Recognition of an HNH nuclease domain-containing protein by a nanobody

A surface that mixes charged and nonpolar groups poses a problem of compensation: covering its nonpolar parts releases water, but any charge covered along with them needs a new partner. The site considered here, on an HNH nuclease domain-containing protein, was such a surface. It joined a helix bearing aromatic, basic and acidic side chains to a partly nonpolar loop and a short acidic strand.

Target sequence: MKLSKTENLKFRQFLAYEYPVCQICGKAPSDDAHHVRYGCYGADKDDRKQIAVCRACHDWCHDHKHESIEKYEELADENWAEYEASL

Starting nanobody: QWQLVESGGGLVQAGGSLRLSCTASGFTVSDYVMGWYRQTAGNEREWVAFIRRDGRTLYADSVKGRFTISRDNAKNTVYLQMNSLKPEDTAVYYCATRLPEEDWGPMYWGQGTPVTVSS

In silico complex, binder last:
Amino acid sequence: MKLSKTENLKFRQFLAYEYPVCQICGKAPSDDAHHVRYGCYGADKDDRKQIAVCRACHDWCHDHKHESIEKYEELADENWAEYEASL
Amino acid sequence: QWQLVESGGGLVQAGGSLRLSCTASGFTVSDYVMGWYRQTAGNEREWVAFIRRDGRTLYADSVKGRFTISRDNAKNTVYLQMNSLKPEDTAVYYCATRLPEEDWGPMYWGQGTPVTVSS
């Protein structure tokens, strides 16, 4: 699912403000959002499935796509549920 | 212009307490996630505590139960109350926030306030 530019910015701002620490390692500051499901087509990408991560953990997710999807899809869904509850 | 000014650092014996202050100008502290980090020589800065816009707080495991972050919106100031201090808490302490021009804007840091905990 693709969010509008404005909707995606609001969700990313929520992630930045509510999760200032990387959700994977719990130690470094977050500095970007990672799409847990991103593939070669937009059909697999879901803008609602994002987690707040530091640079090192973001790189790890890109290097380990299948494992990162399995580990972090539920966390991404929880983040979206928290965001919807905050609206 | 944005400014963060820390104060309250110093030398204290183990078991003692200190209260750090971070006064902001150019923005309202309650509009942003405000945080404290610390850094020892030769290491990267590590987070210590955050206070979110809605007032909820987060703490690193190493300081839970001993440190309390709070804010006074009338003074535009964030505090870090540090109790039961240990020599391992010795560091330069920084107040920080992130500019939200988009989502993850650049970090703004204060100049730091040194804390030394002697045994």

All structures and binding effects described here were computed, and none was measured. Numbering runs sequentially along each chain, without an antibody scheme, and residues belong to the binder unless marked as the target's. Each variant was made from the running best, initially the starting nanobody.

1. The P106->R variant, altered in CDR3, was predicted to bind about as well as the running best and was not kept. Neither proline nor arginine made lasting contact with the target. R98 gained a hydrogen bond to target S30, without evident benefit.

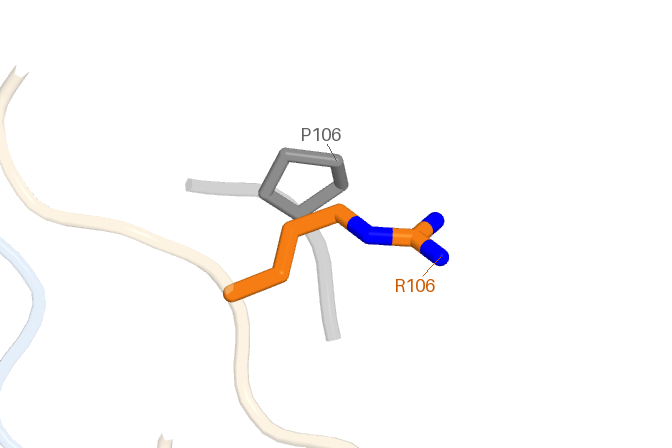
P106->R, with the old side chain gray and the new orange; target residues, blue in other close-ups, are too distant to be drawn. Only one of the repeated predictions is pictured each time, with dashes for its possible hydrogen bonds; a bond that most other predictions lack is treated as absent in the text.

2. The predicted effect of R53->T, in CDR2, on binding was negative. Arginine had rested against Y17 of the target helix, whereas the variant could not be placed reliably on the target. A short, branched threonine may have offered that ring too little surface.

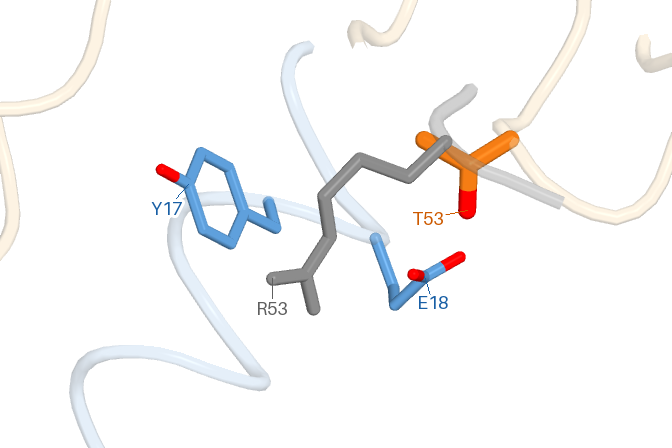
R53->T beside target Y17 and E18.

3. With W104->N in CDR3, the nanobody was expected to bind worse. Tryptophan had lain between the target's helix (R12, L15, A16) and its S30, D31, D32, A33 and A52, while hydrogen-bonding to target S30. No dependable binding geometry emerged for the variant, plausibly because a small amide could not replace so broad a ring surface.

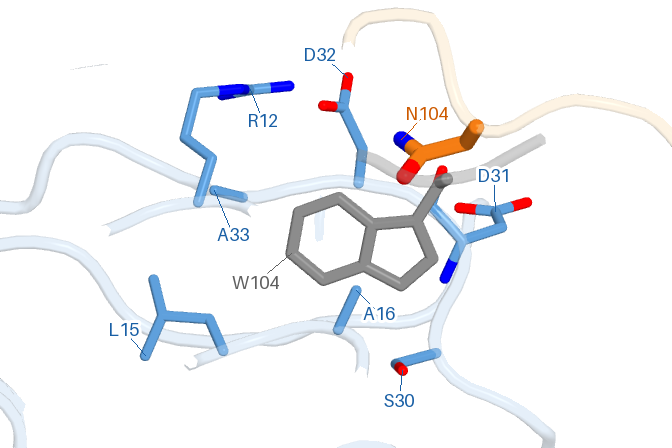
W104->N, laid onto the earlier design's pose, with target R12, L15, A16 and S30 to A33.

4. The variant combining R52->I, D103->Y and W104->H was dropped, as it was predicted to bind worse. It gave up salt bridges from R52 to target E18 and from D103 to target R12, along with the large indole. Its placement was uncertain, and the loss could not be divided among the mutations.

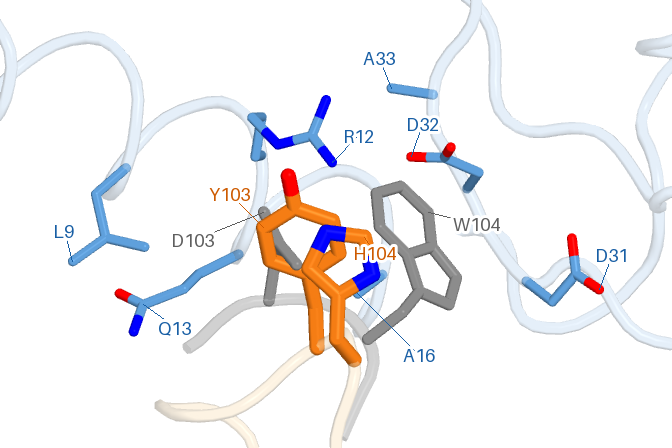
W104->H and D103->Y, laid onto the earlier design's pose, with target L9, R12, Q13, A16 and D31 to A33.

5. Following D103->E, modelled binding was about as strong as before, and aspartate stayed. The longer CDR3 side chain leaned on target L9 instead of R12 and Q13, but preserved the salt bridge to target R12. Either acid apparently reached that charge.

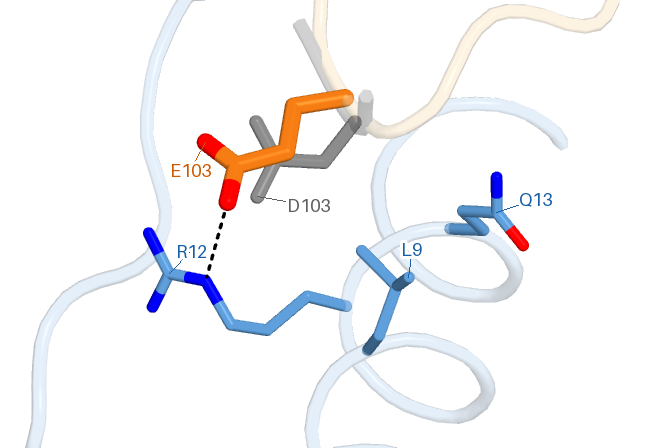
D103->E beside target L9, R12 and Q13.

6. Against the running best, the R52->T variant was predicted to bind far more tightly, and it was carried forward. Arginine had engaged target E18 through packing, a salt bridge and a hydrogen bond to its backbone; threonine instead lay against target P20. Its CDR2 neighbours gained contacts: F50 met target P29, L58 met target P20, and R56 hydrogen-bonded to the backbone of target E18. The smaller residue probably let CDR2 settle against the target loop, which outweighed the lost ion pair.

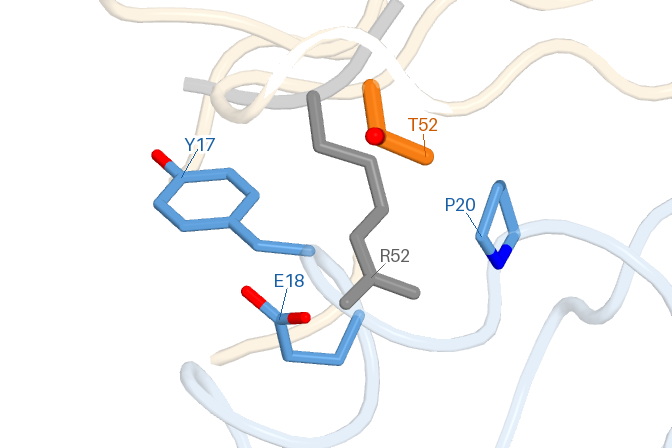
R52->T beside target Y17, E18 and P20.

7. The computed effect of W104->Y on binding was strongly negative. Tyrosine hydrogen-bonded to the backbone of target A16, but lost tryptophan's contacts with target L15 and A52 and its hydrogen bonds to target S30. The salt bridge from framework D61 to target K27 also disappeared. The smaller ring seemed to fill the site less completely, with too little in this design to compensate.

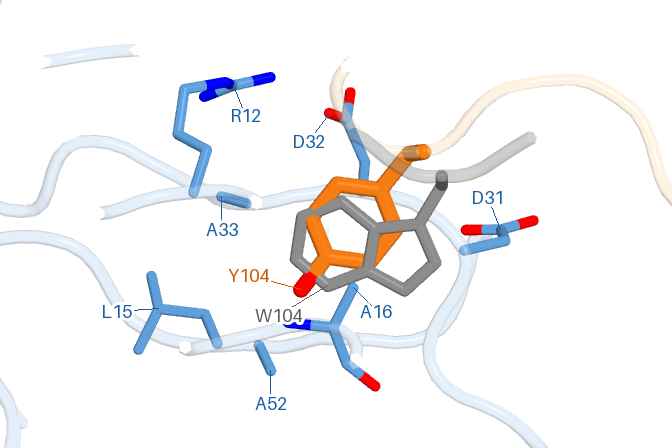
W104->Y among target R12, L15, A16, D31 to A33 and A52.

8. With R98->K in CDR3, the nanobody was expected to bind far worse. Arginine had only grazed target S30 and D31, and lysine grazed S30 alone, so local contacts hardly explained the size of the loss. Elsewhere, L58 left target P20 and D61 lost its salt bridge to target K27, suggesting a wider shift despite the conserved charge.

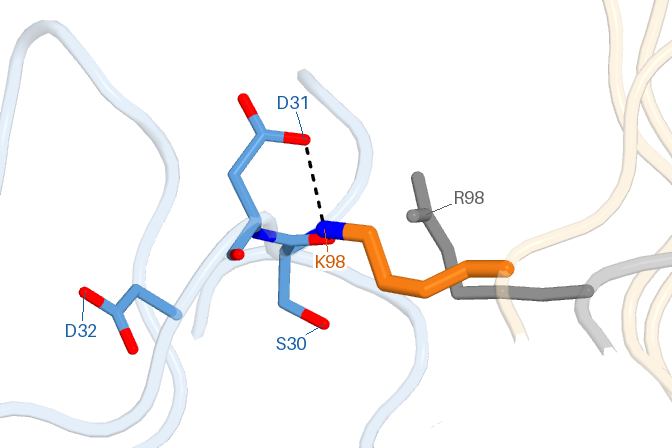
R98->K beside target S30, D31 and D32.

9. The D103->L variant was set aside because its predicted binding was weaker. Leucine touched target L9, R12 and Q13, and R98 gained a hydrogen bond to the backbone of target S30, but the salt bridge to target R12 was gone. Since glutamate had been tolerated, charge appeared to matter more here than added nonpolar contact.

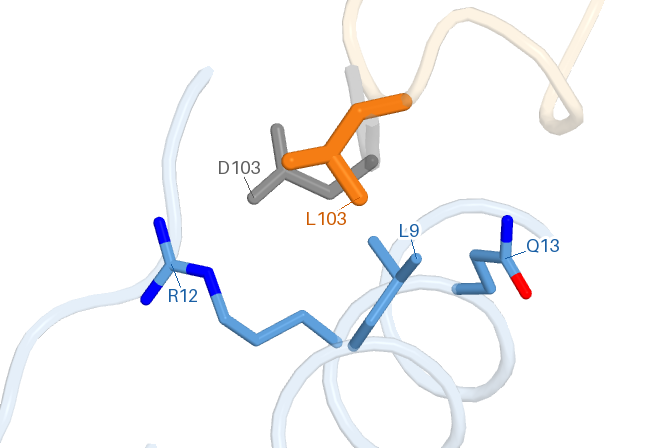
D103->L beside target L9, R12 and Q13.

10. Following V29->L, T52->R and L58->I, the nanobody was modelled to bind much more weakly. Position 29, in CDR1, remained out of steady contact, and isoleucine kept leucine's contacts with target P20 and V21. The restored R52 reclaimed target E18, while R56 lost its bonds to that residue and F50 left target P29. This reversal of the earlier gain made arginine the likeliest cause, although the other mutations were not tested separately.

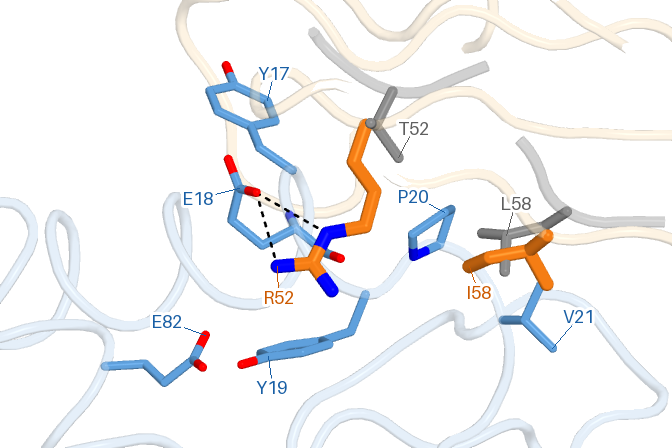
T52->R and L58->I with target Y17 to V21 and E82.

11. The E101->A variant and the running best were predicted to bind about equally, so glutamate stayed. This CDR3 residue had no steady partner, and alanine merely brushed target Q13. The charge seemed to contribute little.

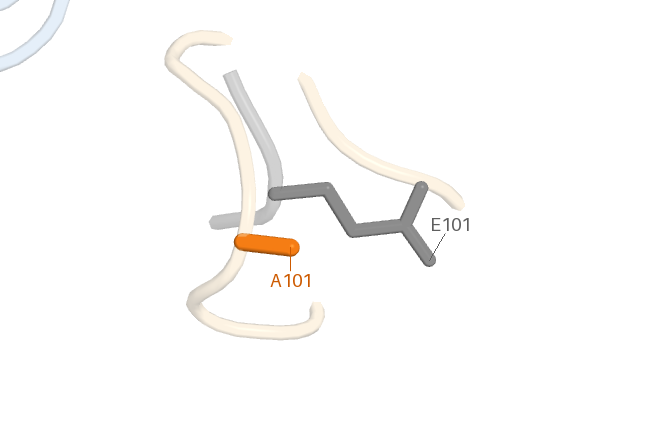
E101->A, with no target residue near enough to be drawn.

12. The joint effect of Y32->L, L58->Y and R98->S on predicted binding was strongly negative. Y32 in CDR1 had lightly touched target Y17, L58 had covered target P20 and V21, and R98 had skimmed target S30 and D31. The variant gave no trustworthy complex, so crowding by the new tyrosine and loss of the arginine remained only possible causes.

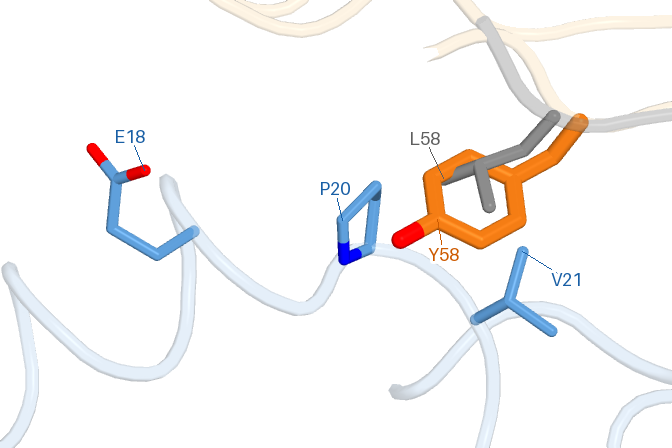
L58->Y beside target E18, P20 and V21.

13. With R53->F, D54->R and W104->Y, the nanobody was expected to bind better, and it became the running best. R53 had touched target Y17 and paired with target E18; phenylalanine gave up that salt bridge but spread across target F14, Y17 and E18, making a backbone-to-backbone hydrogen bond with Y17. D54 had held a negative charge near target E18, whereas arginine lay against that residue and formed a salt bridge with target E82. Y104 again bonded to the backbone of target A16 and lost target L15 and A52. In addition, Y32 settled on target Y17, T52 hydrogen-bonded to target E18, and W47 to the backbone of target K27. Because W104->Y alone had been very costly, the CDR2 pair probably supplied the gain through aromatic packing and better matched charge, though their separate shares were unknown.

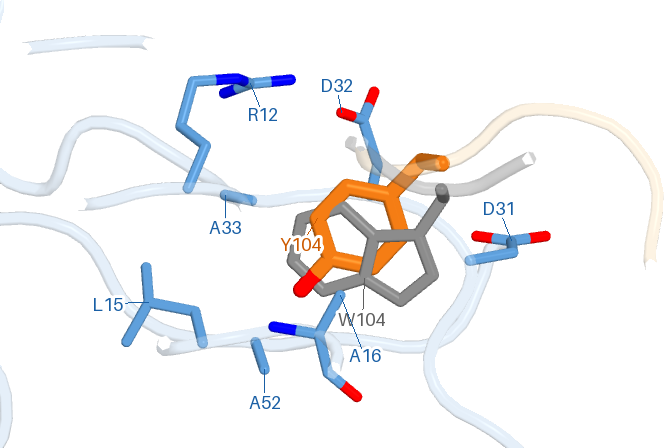
W104->Y with target R12, L15, A16, D31 to A33 and A52.

14. The variant carrying V33->L, D103->T and Y104->P was dropped, with far weaker predicted binding. Leucine retained valine's contacts with target Y17 and P20. Threonine lost the salt bridge to target R12, and proline kept only target D31 and D32, forfeiting the hydrogen bond to target A16. R98 reached target Y17, while framework Y37 left target P29. The CDR3 losses offered the likeliest explanation, but none was isolated.

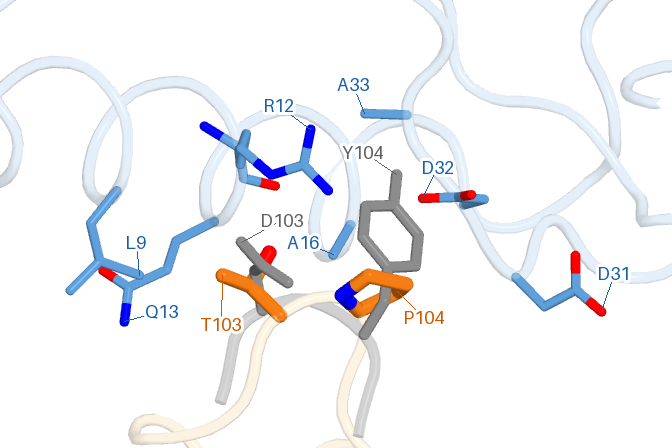
Y104->P and D103->T with target L9, R12, Q13, A16 and D31 to A33.

15. Following G55->D, R98->K and L99->E, computed binding was much weaker. G55 had made no steady contact, R98 had hydrogen-bonded to the backbone of target S30, and L99 had just reached target Y17. The new arrangement was too uncertain to interpret. R98->K had already been costly alone, and adding acids near an acidic surface may have compounded the loss.

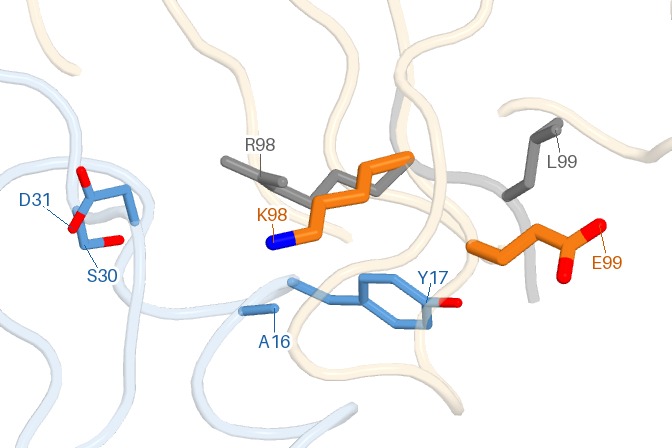
R98->K and L99->E, laid onto the earlier design's pose, with target A16, Y17, S30 and D31.

16. The E101->G variant was predicted to bind about as tightly as the running best and was not adopted. Both residues made only glancing contact with target Q13. A backbone hydrogen bond from P100 to target Q13 disappeared at no apparent cost.

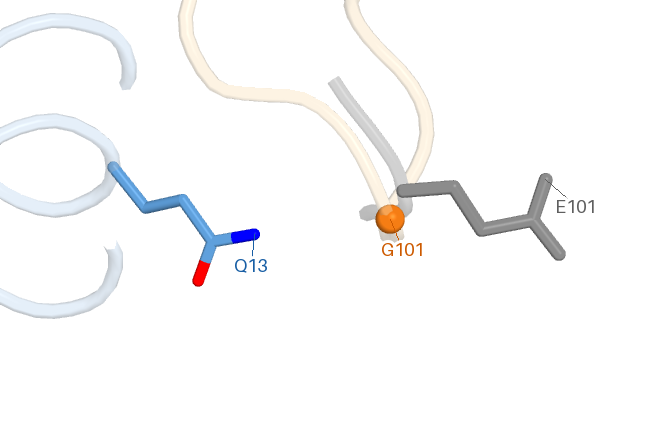
E101->G beside target Q13.

17. The predicted effect of P106->R on binding, now in the newer design, was neutral, and proline stayed. Neither residue engaged the target steadily. The bond between P100 and target Q13 was again lost, suggesting that it was dispensable.

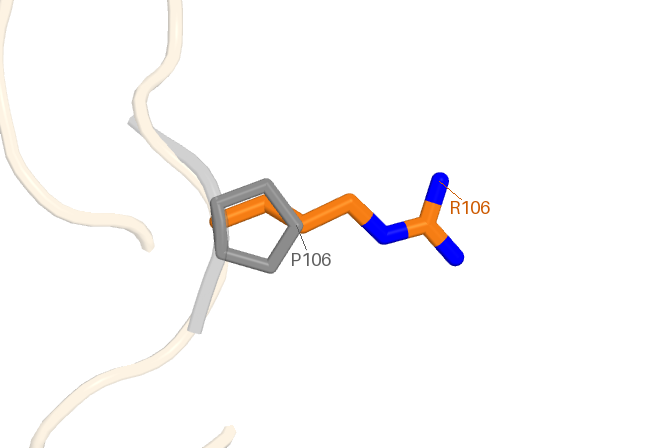
P106->R, with no target residue within drawing range.

The best design overall was variant 13, which carried R52->T, R53->F, D54->R and W104->Y. Its interface was modelled with confidence, and it was predicted to bind far better than the starting nanobody.

Final sequence: QWQLVESGGGLVQAGGSLRLSCTASGFTVSDYVMGWYRQTAGNEREWVAFITFRGRTLYADSVKGRFTISRDNAKNTVYLQMNSLKPEDTAVYYCATRLPEEDYGPMYWGQGTPVTVSS

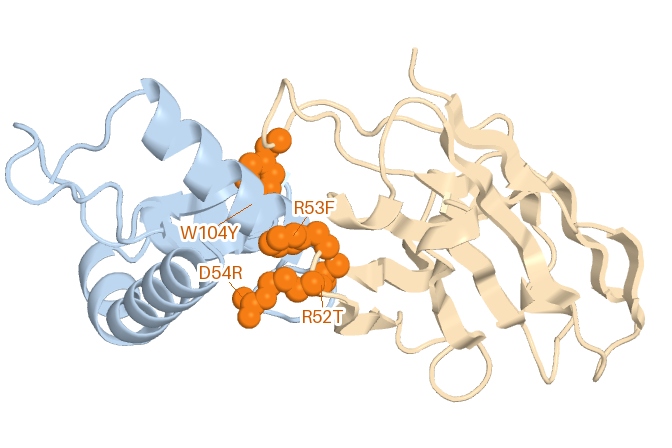
The whole final complex, with the target pale blue, the binder pale orange and side chains that differ from the start as orange spheres.

The predictions favored a CDR2 fitted closely to the target's helix and adjoining loop. This meant a compact threonine at 52 against target P20, a large side chain such as phenylalanine at 53 against target Y17, and arginines at 54 and 56 facing target E82 and E18. The evidence for F53 and R54 came only in combination. Around them, V33, W47, F50 and L58 covered the nonpolar patch at target P20 and V21, and D61 paired with target K27.

In CDR3, the predictions favored arginine at 98, an acid at 103 for target R12, and a large aromatic ring at 104 between the target's helix and strand. Tryptophan was preferred in the direct comparison, and tyrosine was carried forward only alongside F53 and R54. Positions 101 and 106 tolerated the mutations tried but offered no gain. The choices to avoid were arginine at 52 despite its salt bridge, threonine at 53, lysine at 98, an uncharged residue at 103 and a small one at 104.